The target was a bacterial protein, or possibly one domain of it, annotated as containing a histidine kinase/HSP90-like ATPase domain. Its binding site was a largely helical surface on which aromatic and aliphatic side chains lay beside several acidic ones.

Target sequence: MPDDLILTVPPIWEEIEGVREAVRAHLQRQGIGDGSVDALSMVATELMENANKYGAFGVGDKITMTLEQGSAAITVGVRHAIGAADDSNLVRLDRTVQWIRGFQDPFEAYVARLEEVSAQSLYSEESGLGLVRIAYEGRAILDFCLEADGTVTVSAVYPL

The starting binder was a helical miniprotein of 76 residues: SKIRIAKRALRVALKAIEEAKEKGASVEQIEIIENLFVEPLSHHVEQNGLEEDEEAQEILEEMEEAFEEAKEEAAQ

A model of the two together, with the target as the first chain:
Amino acid sequence: MPDDLILTVPPIWEEIEGVREAVRAHLQRQGIGDGSVDALSMVATELMENANKYGAFGVGDKITMTLEQGSAAITVGVRHAIGAADDSNLVRLDRTVQWIRGFQDPFEAYVARLEEVSAQSLYSEESGLGLVRIAYEGRAILDFCLEADGTVTVSAVYPL
Amino acid sequence: SKIRIAKRALRVALKAIEEAKEKGASVEQIEIIENLFVEPLSHHVEQNGLEEDEEAQEILEEMEEAFEEAKEEAAQ
């Protein structure tokens, strides 16, 4: 689709940092309002960071990010390989997604997570807030799918 | 209720401020925490139509004041 964006990047922090600007520029060219551009750029970045943290990467493996624009929503998807020993990471991802989805108000999930972490964790980059920020600040519905080829896609549906 | 969640956010923010003070957090570190609380609470208020709700506004103001006071103390 002409409004869609597909980025395939290696799992290297410098390349992942570039995703934010690429997403911002794409959405601005599509005429998306500034607030939604900011939210979707954050959502895409957090999903990419999550993939880099939990993915398993051999030589040449990459992370694929997609923005699929529909009439009522934009879906951000991030697909990455999982390793044979990644069952615990998948269980943790599933638990986190289901825990977030269990709140009627995603802001309450966000606050609950903030309450669980120490102040030192909050001002360090180790806070673990990425998925709750997607759900709350991104106003996005999270899901994931184990693909037939053994990759995982984590998705966030952002209503327009 | 949406006000209950806002009240919880305030209590958690005040606790985070006290912990940050105990650990000698800098102004910059307190600003990082502030950004995690104030803007998200403001969006919660807006998203739920609470801009004119006096209790919601008092909660937001109290949080903002607590962060300003904490930053002033850290700057000394």

All structures and outcomes here were computed, so every statement about binding is a prediction from a modeled interface, not a measurement. Below, residues numbered above 100 belong to the target, and all others to the binder. Each design was built from the current lead, the best binder so far, and compared with it.

The first design combined P40T and N48Q in binder helix 2. P40 had rested against target Y110 and Y136, with a backbone hydrogen bond to Y136, while N48 had no lasting contact. The pair was predicted to be strongly deleterious, and the binder could not be placed with confidence. Proline both offers a nonpolar ring and bends a helix, and threonine may have supplied neither feature, although N48Q could have contributed.

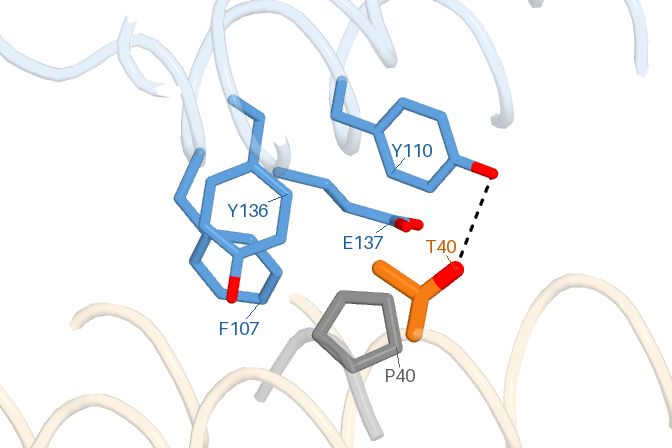
P40T is shown with target F107, Y110, Y136 and E137, with the old side chain gray, the new one orange and target residues blue. Throughout, dashed lines are the polar contacts of just the one model drawn; the text follows the consensus of the predictions, so the two can differ.

The next design carried I5R, V12H and Q47D. In helix 1, I5 had packed against target D105, F107 and E108, and V12 against L114 and E115; in helix 2, Q47 had touched R139. It scored far below the starting binder. No reliable binding mode emerged. Despite the nearby acids, putting polar groups in place of two hydrophobic side chains plausibly spoiled the packing.

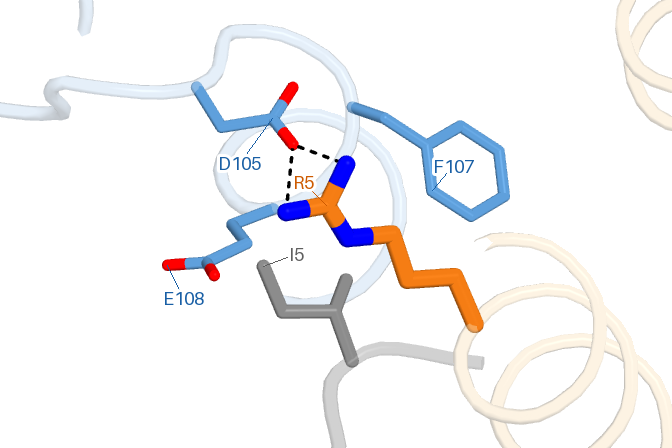
I5R is shown beside target D105, F107 and E108.

L36H and H43N both altered helix 2. L36 had contacted target L114, L122 and L129 and made a backbone hydrogen bond to Y110, while H43 had leaned on Y136. Together the edits were expected to enhance affinity, and this design became the current lead. H36 kept the Y110 bond and the packing with L114 and L122, and added a hydrogen bond to the L122 backbone; N43 only grazed Y136. The added bond may have helped, but the two edits were not separated.

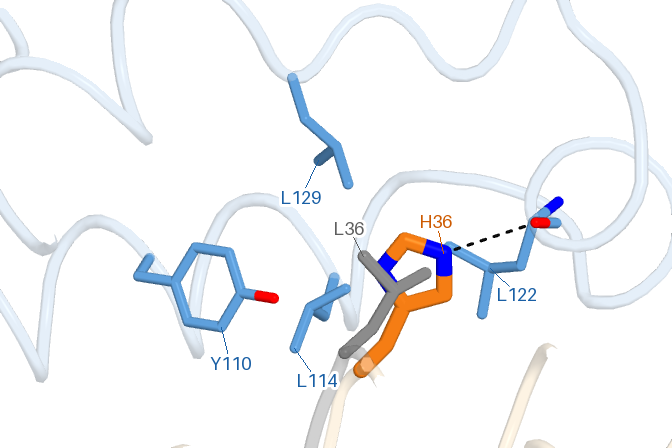
L36H is shown among target Y110, L114, L122 and L129.

Another design paired A16S, in helix 1, with H44Y, in helix 2. A16 had just brushed target A119, and H44 had packed against F107. The combination was predicted to be neutral and was not retained. S16 lightly touched A119 and L122, while Y44 kept F107 and reached D105 with both packing and a hydrogen bond. The extra contacts brought no evident advantage.

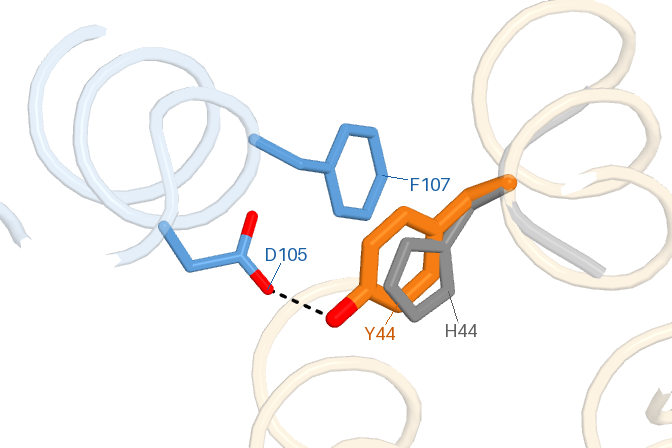
H44Y is shown with target D105 and F107.

A16V and P40V placed valine at the light contact with target A119 and at the proline lying against Y110 and Y136. A large reduction in affinity was expected, and the model found no convincing complex. Valine is nonpolar but, like threonine, branches close to the backbone. Both P40 replacements thus suggested a need for proline's particular shape, though each had a companion edit.

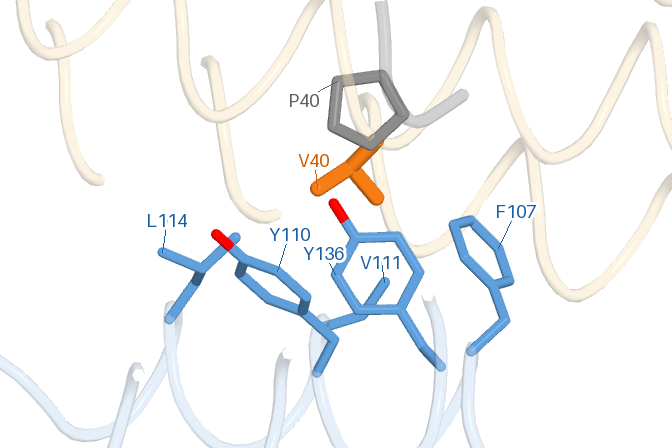
P40V is shown with target F107, Y110, V111, L114 and Y136.

A16S and H44Y then returned with Q47E, which changed the glutamine that had touched target R139. This design scored above the current lead and replaced it, carrying all three edits forward. Y44 contacted D105 and F107 as in the earlier pairing, but now also packed against Y136 and made a backbone hydrogen bond to it. E47 merely skimmed Y136, and V12 lost a contact with V111. Q47E alone distinguished this design from the neutral pair, so it made the difference in this background, perhaps by helping Y44 settle. No salt bridge to R139 appeared.

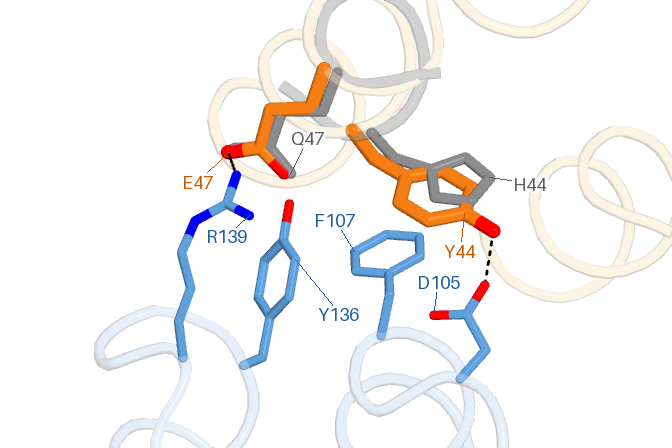
H44Y and Q47E are shown with target D105, F107, Y136 and R139.

R8F and N43S followed. R8, in helix 1, had formed salt bridges with target E108 and E115 and packed against V111 and A112; N43 had scarcely met Y136. Predicted affinity was essentially unchanged, and the current lead stood. F8 lay against all four of the arginine's partners, V12 regained V111, and S43 remained marginal. Nonpolar packing may have compensated for the lost salt bridges.

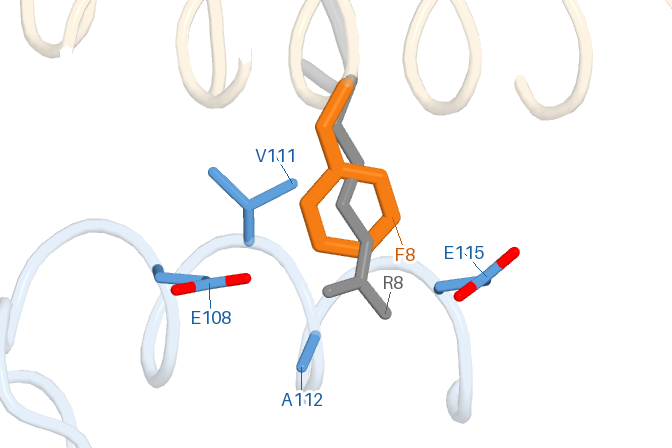
R8F is shown against target E108, V111, A112 and E115.

I32V and L41N changed two hydrophobic residues of helix 2, which had packed against target Y123 and F107, respectively. The result fell far below the current lead. V32 still reached Y123 and added L122, but N41 hardly touched F107. Elsewhere, I33 lost L122 and Y123, and E19 lost its hydrogen bond to the A119 backbone. A small amide is a poor cover for a phenyl ring, which may explain part of the decline.

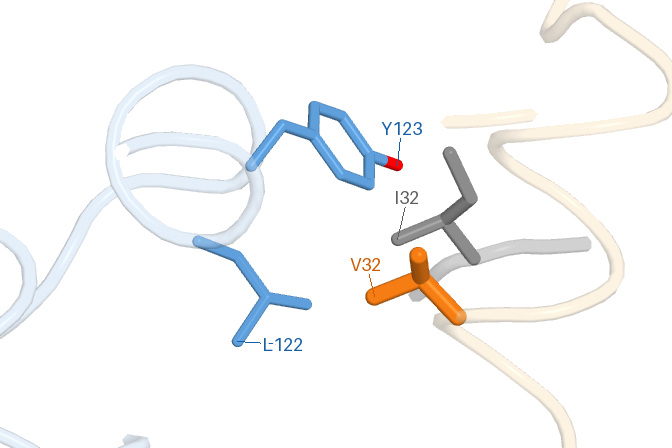
I32V is shown beside target L122 and Y123.

The next edits were E19L, at the helix 1 residue bonded to the target's A119 backbone, and Q29F, at a helix 2 residue touching Y123. They were predicted to be deleterious. L19 made no lasting contact, whereas F29 spread over A119, Q120 and Y123. H36 gained packing with L114 but lost its bond to L122, and I33 lost L122 and Y123. The new aromatic contacts apparently did not repay these losses.

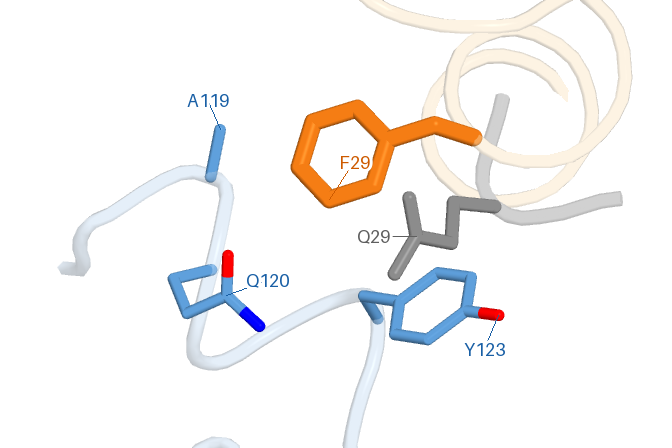
Q29F is shown with target A119, Q120 and Y123.

R11F and I33L replaced a helix 1 arginine that had formed a salt bridge with target E115 and a helix 2 isoleucine that had contacted L122 and Y123. This design scored level with the current lead and was set aside. F11 barely reached E115, but binder K15 took over the salt bridge. L33 exchanged Y123 for A119, and E19 gained packing with S118 and A119. Neighboring residues seemed able to make up for what was lost.

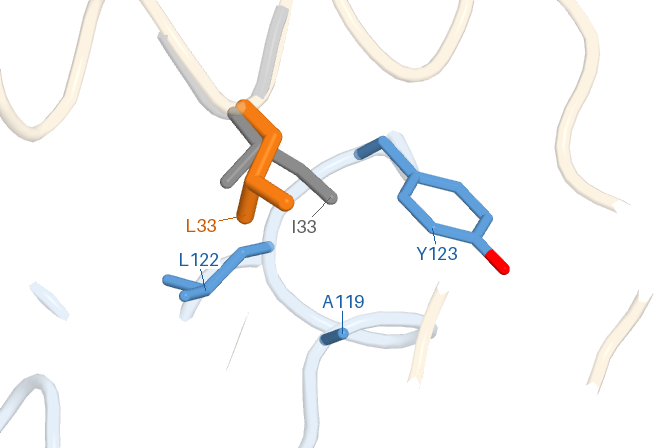
I33L is shown with target A119, L122 and Y123.

A56G and Q57I lay in helix 3, where neither original residue had steadily touched the target. The pair was predicted to be beneficial, making this design the current lead. Neither new residue made a steady contact either. An effect on the binder's own fold was possible, but the interface contacts did not explain the gain.

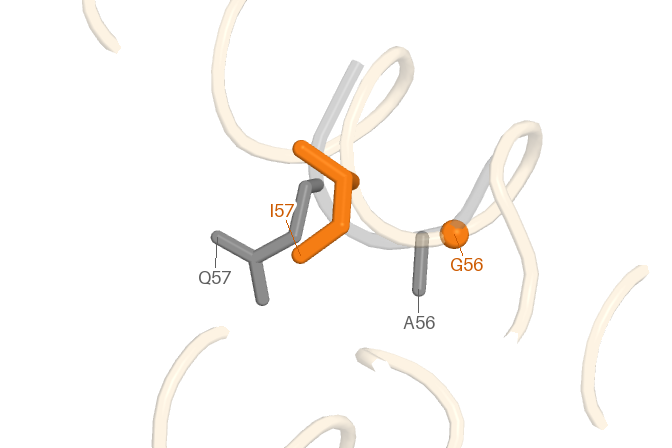
A56G and Q57I are shown, with no target residue close enough to be drawn.

I5Y and Q29Y introduced two tyrosines, one where I5 had met target D105, F107 and E108, the other where Q29 had met Y123. They were expected to reduce affinity sharply. Y5 kept its partners and hydrogen-bonded to E108, and Y29 kept Y123 while bonding to the backbones of A119 and Q120. However, I33 lost Y123 and H36 lost its bond to L122. The bulky rings may have disturbed the surrounding fit, outweighing their new hydrogen bonds.

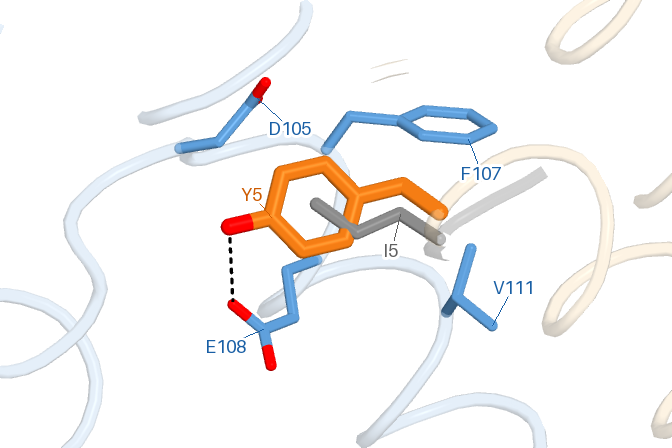
I5Y is shown with target D105, F107, E108 and V111.

S16A and H36L restored two starting residues. S16 had grazed target A119 and L122; H36 had hydrogen bonds with Y110 and L122 and packed against L122 and L129. The reversion was predicted to be neutral, so the current lead kept S16 and H36. A16 made the same light contacts, and L36 traded the L122 bond for packing with L114. Either residue appeared to suit position 36, which cautioned against crediting histidine alone for the earlier gain.

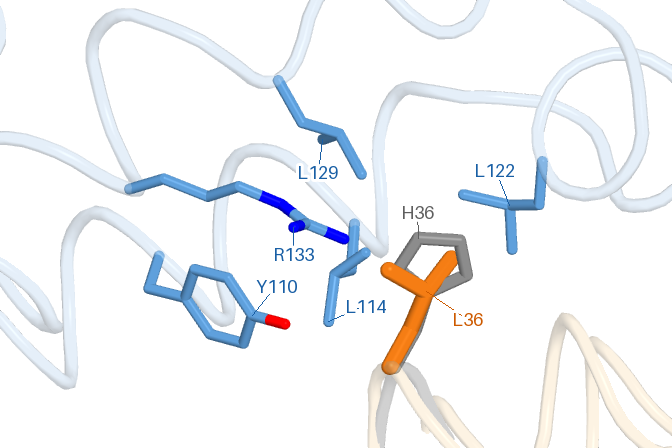
H36L is shown among target Y110, L114, L122, L129 and R133.

Q29I and Y44N came next. Q29 had touched target Y123, while Y44 had spanned D105, F107 and Y136, with hydrogen bonds to D105 and Y136. The design scored far below the current lead. I29 retained Y123, but N44 reached only Y136, and the binder shifted on the target. I5 moved from D105 toward V111, and R8 lost V111 and its E108 salt bridge. Asparagine was probably too short to span the tyrosine's site, though Q29I may have shared responsibility.

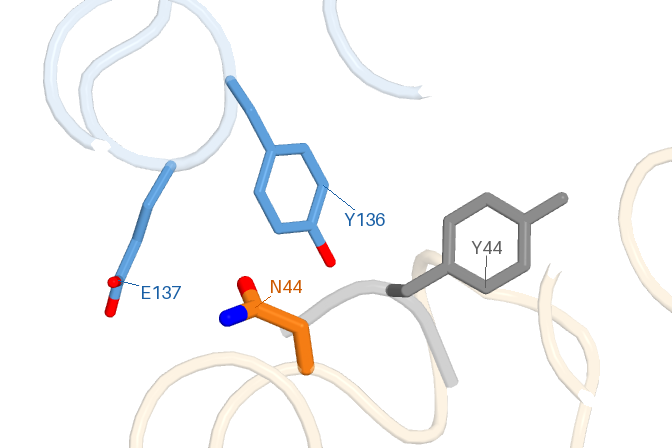
Y44N is shown near target Y136 and E137, with the old binder laid onto the new pose.

F37H and N43D altered the helix 2 phenylalanine that had packed against target L114 and the asparagine at the edge of Y136. No appreciable change in affinity was expected, and neither edit was kept. H37 still lay against L114 and D43 stayed peripheral, while V12 gained V111 and I33 gained A119. A smaller flat ring seemed sufficient at position 37.

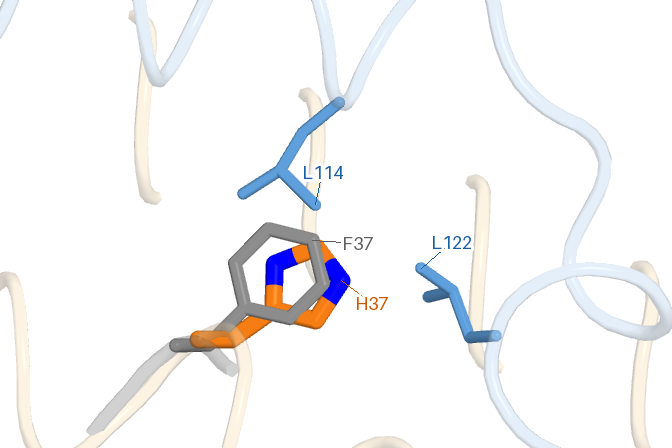
F37H is shown beside target L114 and L122.

K15F, K23E and Q29V were combined in one design. In helix 1, K15 had brushed target E115 and K23 had packed against Q120; Q29 had lain against Y123. The edits were predicted to reduce affinity. F15 and E23 had no steady contacts, and although V29 kept Y123, I33 lost it. E19 gained packing with S118 and A119. Removing two positive charges facing an acidic surface may have been unfavorable, but the effect of Q29V could not be separated.

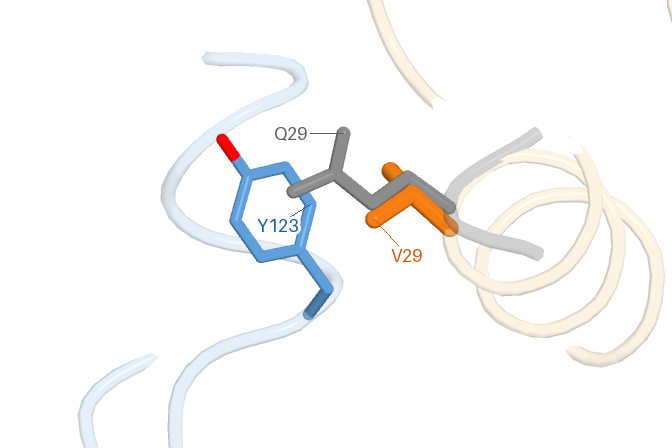
Q29V is shown against target Y123.

I5H and A9V changed adjacent turns of helix 1, where I5 had contacted target D105, F107 and E108, and A9 had contacted F107 and V111. The prediction was strongly deleterious. H5 hydrogen-bonded to E108 but lost D105, while V9 kept both partners. R8 lost its E108 salt bridge, L41 lost F107, and Y44 lost its bond to D105. The new side chains may have fitted poorly around F107, loosening both helices.

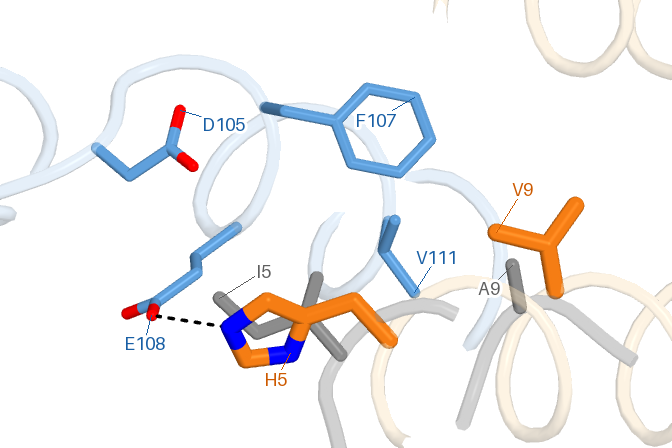
I5H and A9V are shown with target D105, F107, E108 and V111.

The best design overall was therefore the one that added A56G and Q57I to L36H, H43N, A16S, H44Y and Q47E. It scored far above the starting binder, and its interface was modeled with confidence.

Final sequence: SKIRIAKRALRVALKSIEEAKEKGASVEQIEIIENHFVEPLSNYVEENGLEEDEEGIEILEEMEEAFEEAKEEAAQ

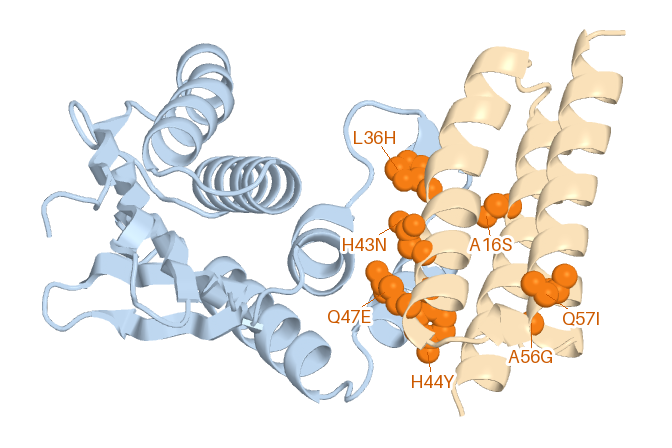
The final complex is shown with the target pale blue, the binder pale orange and side chains that differ from the start as orange spheres.

For this target, the predictions favored close nonpolar packing around F107, supplied by binder I5, a small A9 and L41, with Y44 spanning D105, F107 and Y136. They also favored proline at position 40, against Y110 and Y136, and glutamate at 47 in the company of S16 and Y44. Along the target's L114, L122 and Y123, the binder presented V12, I32, I33, histidine or leucine at 36, and a flat ring at 37. Polar contacts came from K2 and R4 with target D105 and E108, and from E19 with the A119 backbone. The arginines at 8 and 11 appeared replaceable, and position 43 accepted several small polar residues.

The predictions disfavored every design that replaced I5, Q29 or P40, as well as those with asparagine at 41 or 44. Because these edits always came with others, the individual preferences remained inferences. The recurring lesson was that a new hydrogen bond or a larger ring did not improve predicted binding when neighboring contacts were lost along with it.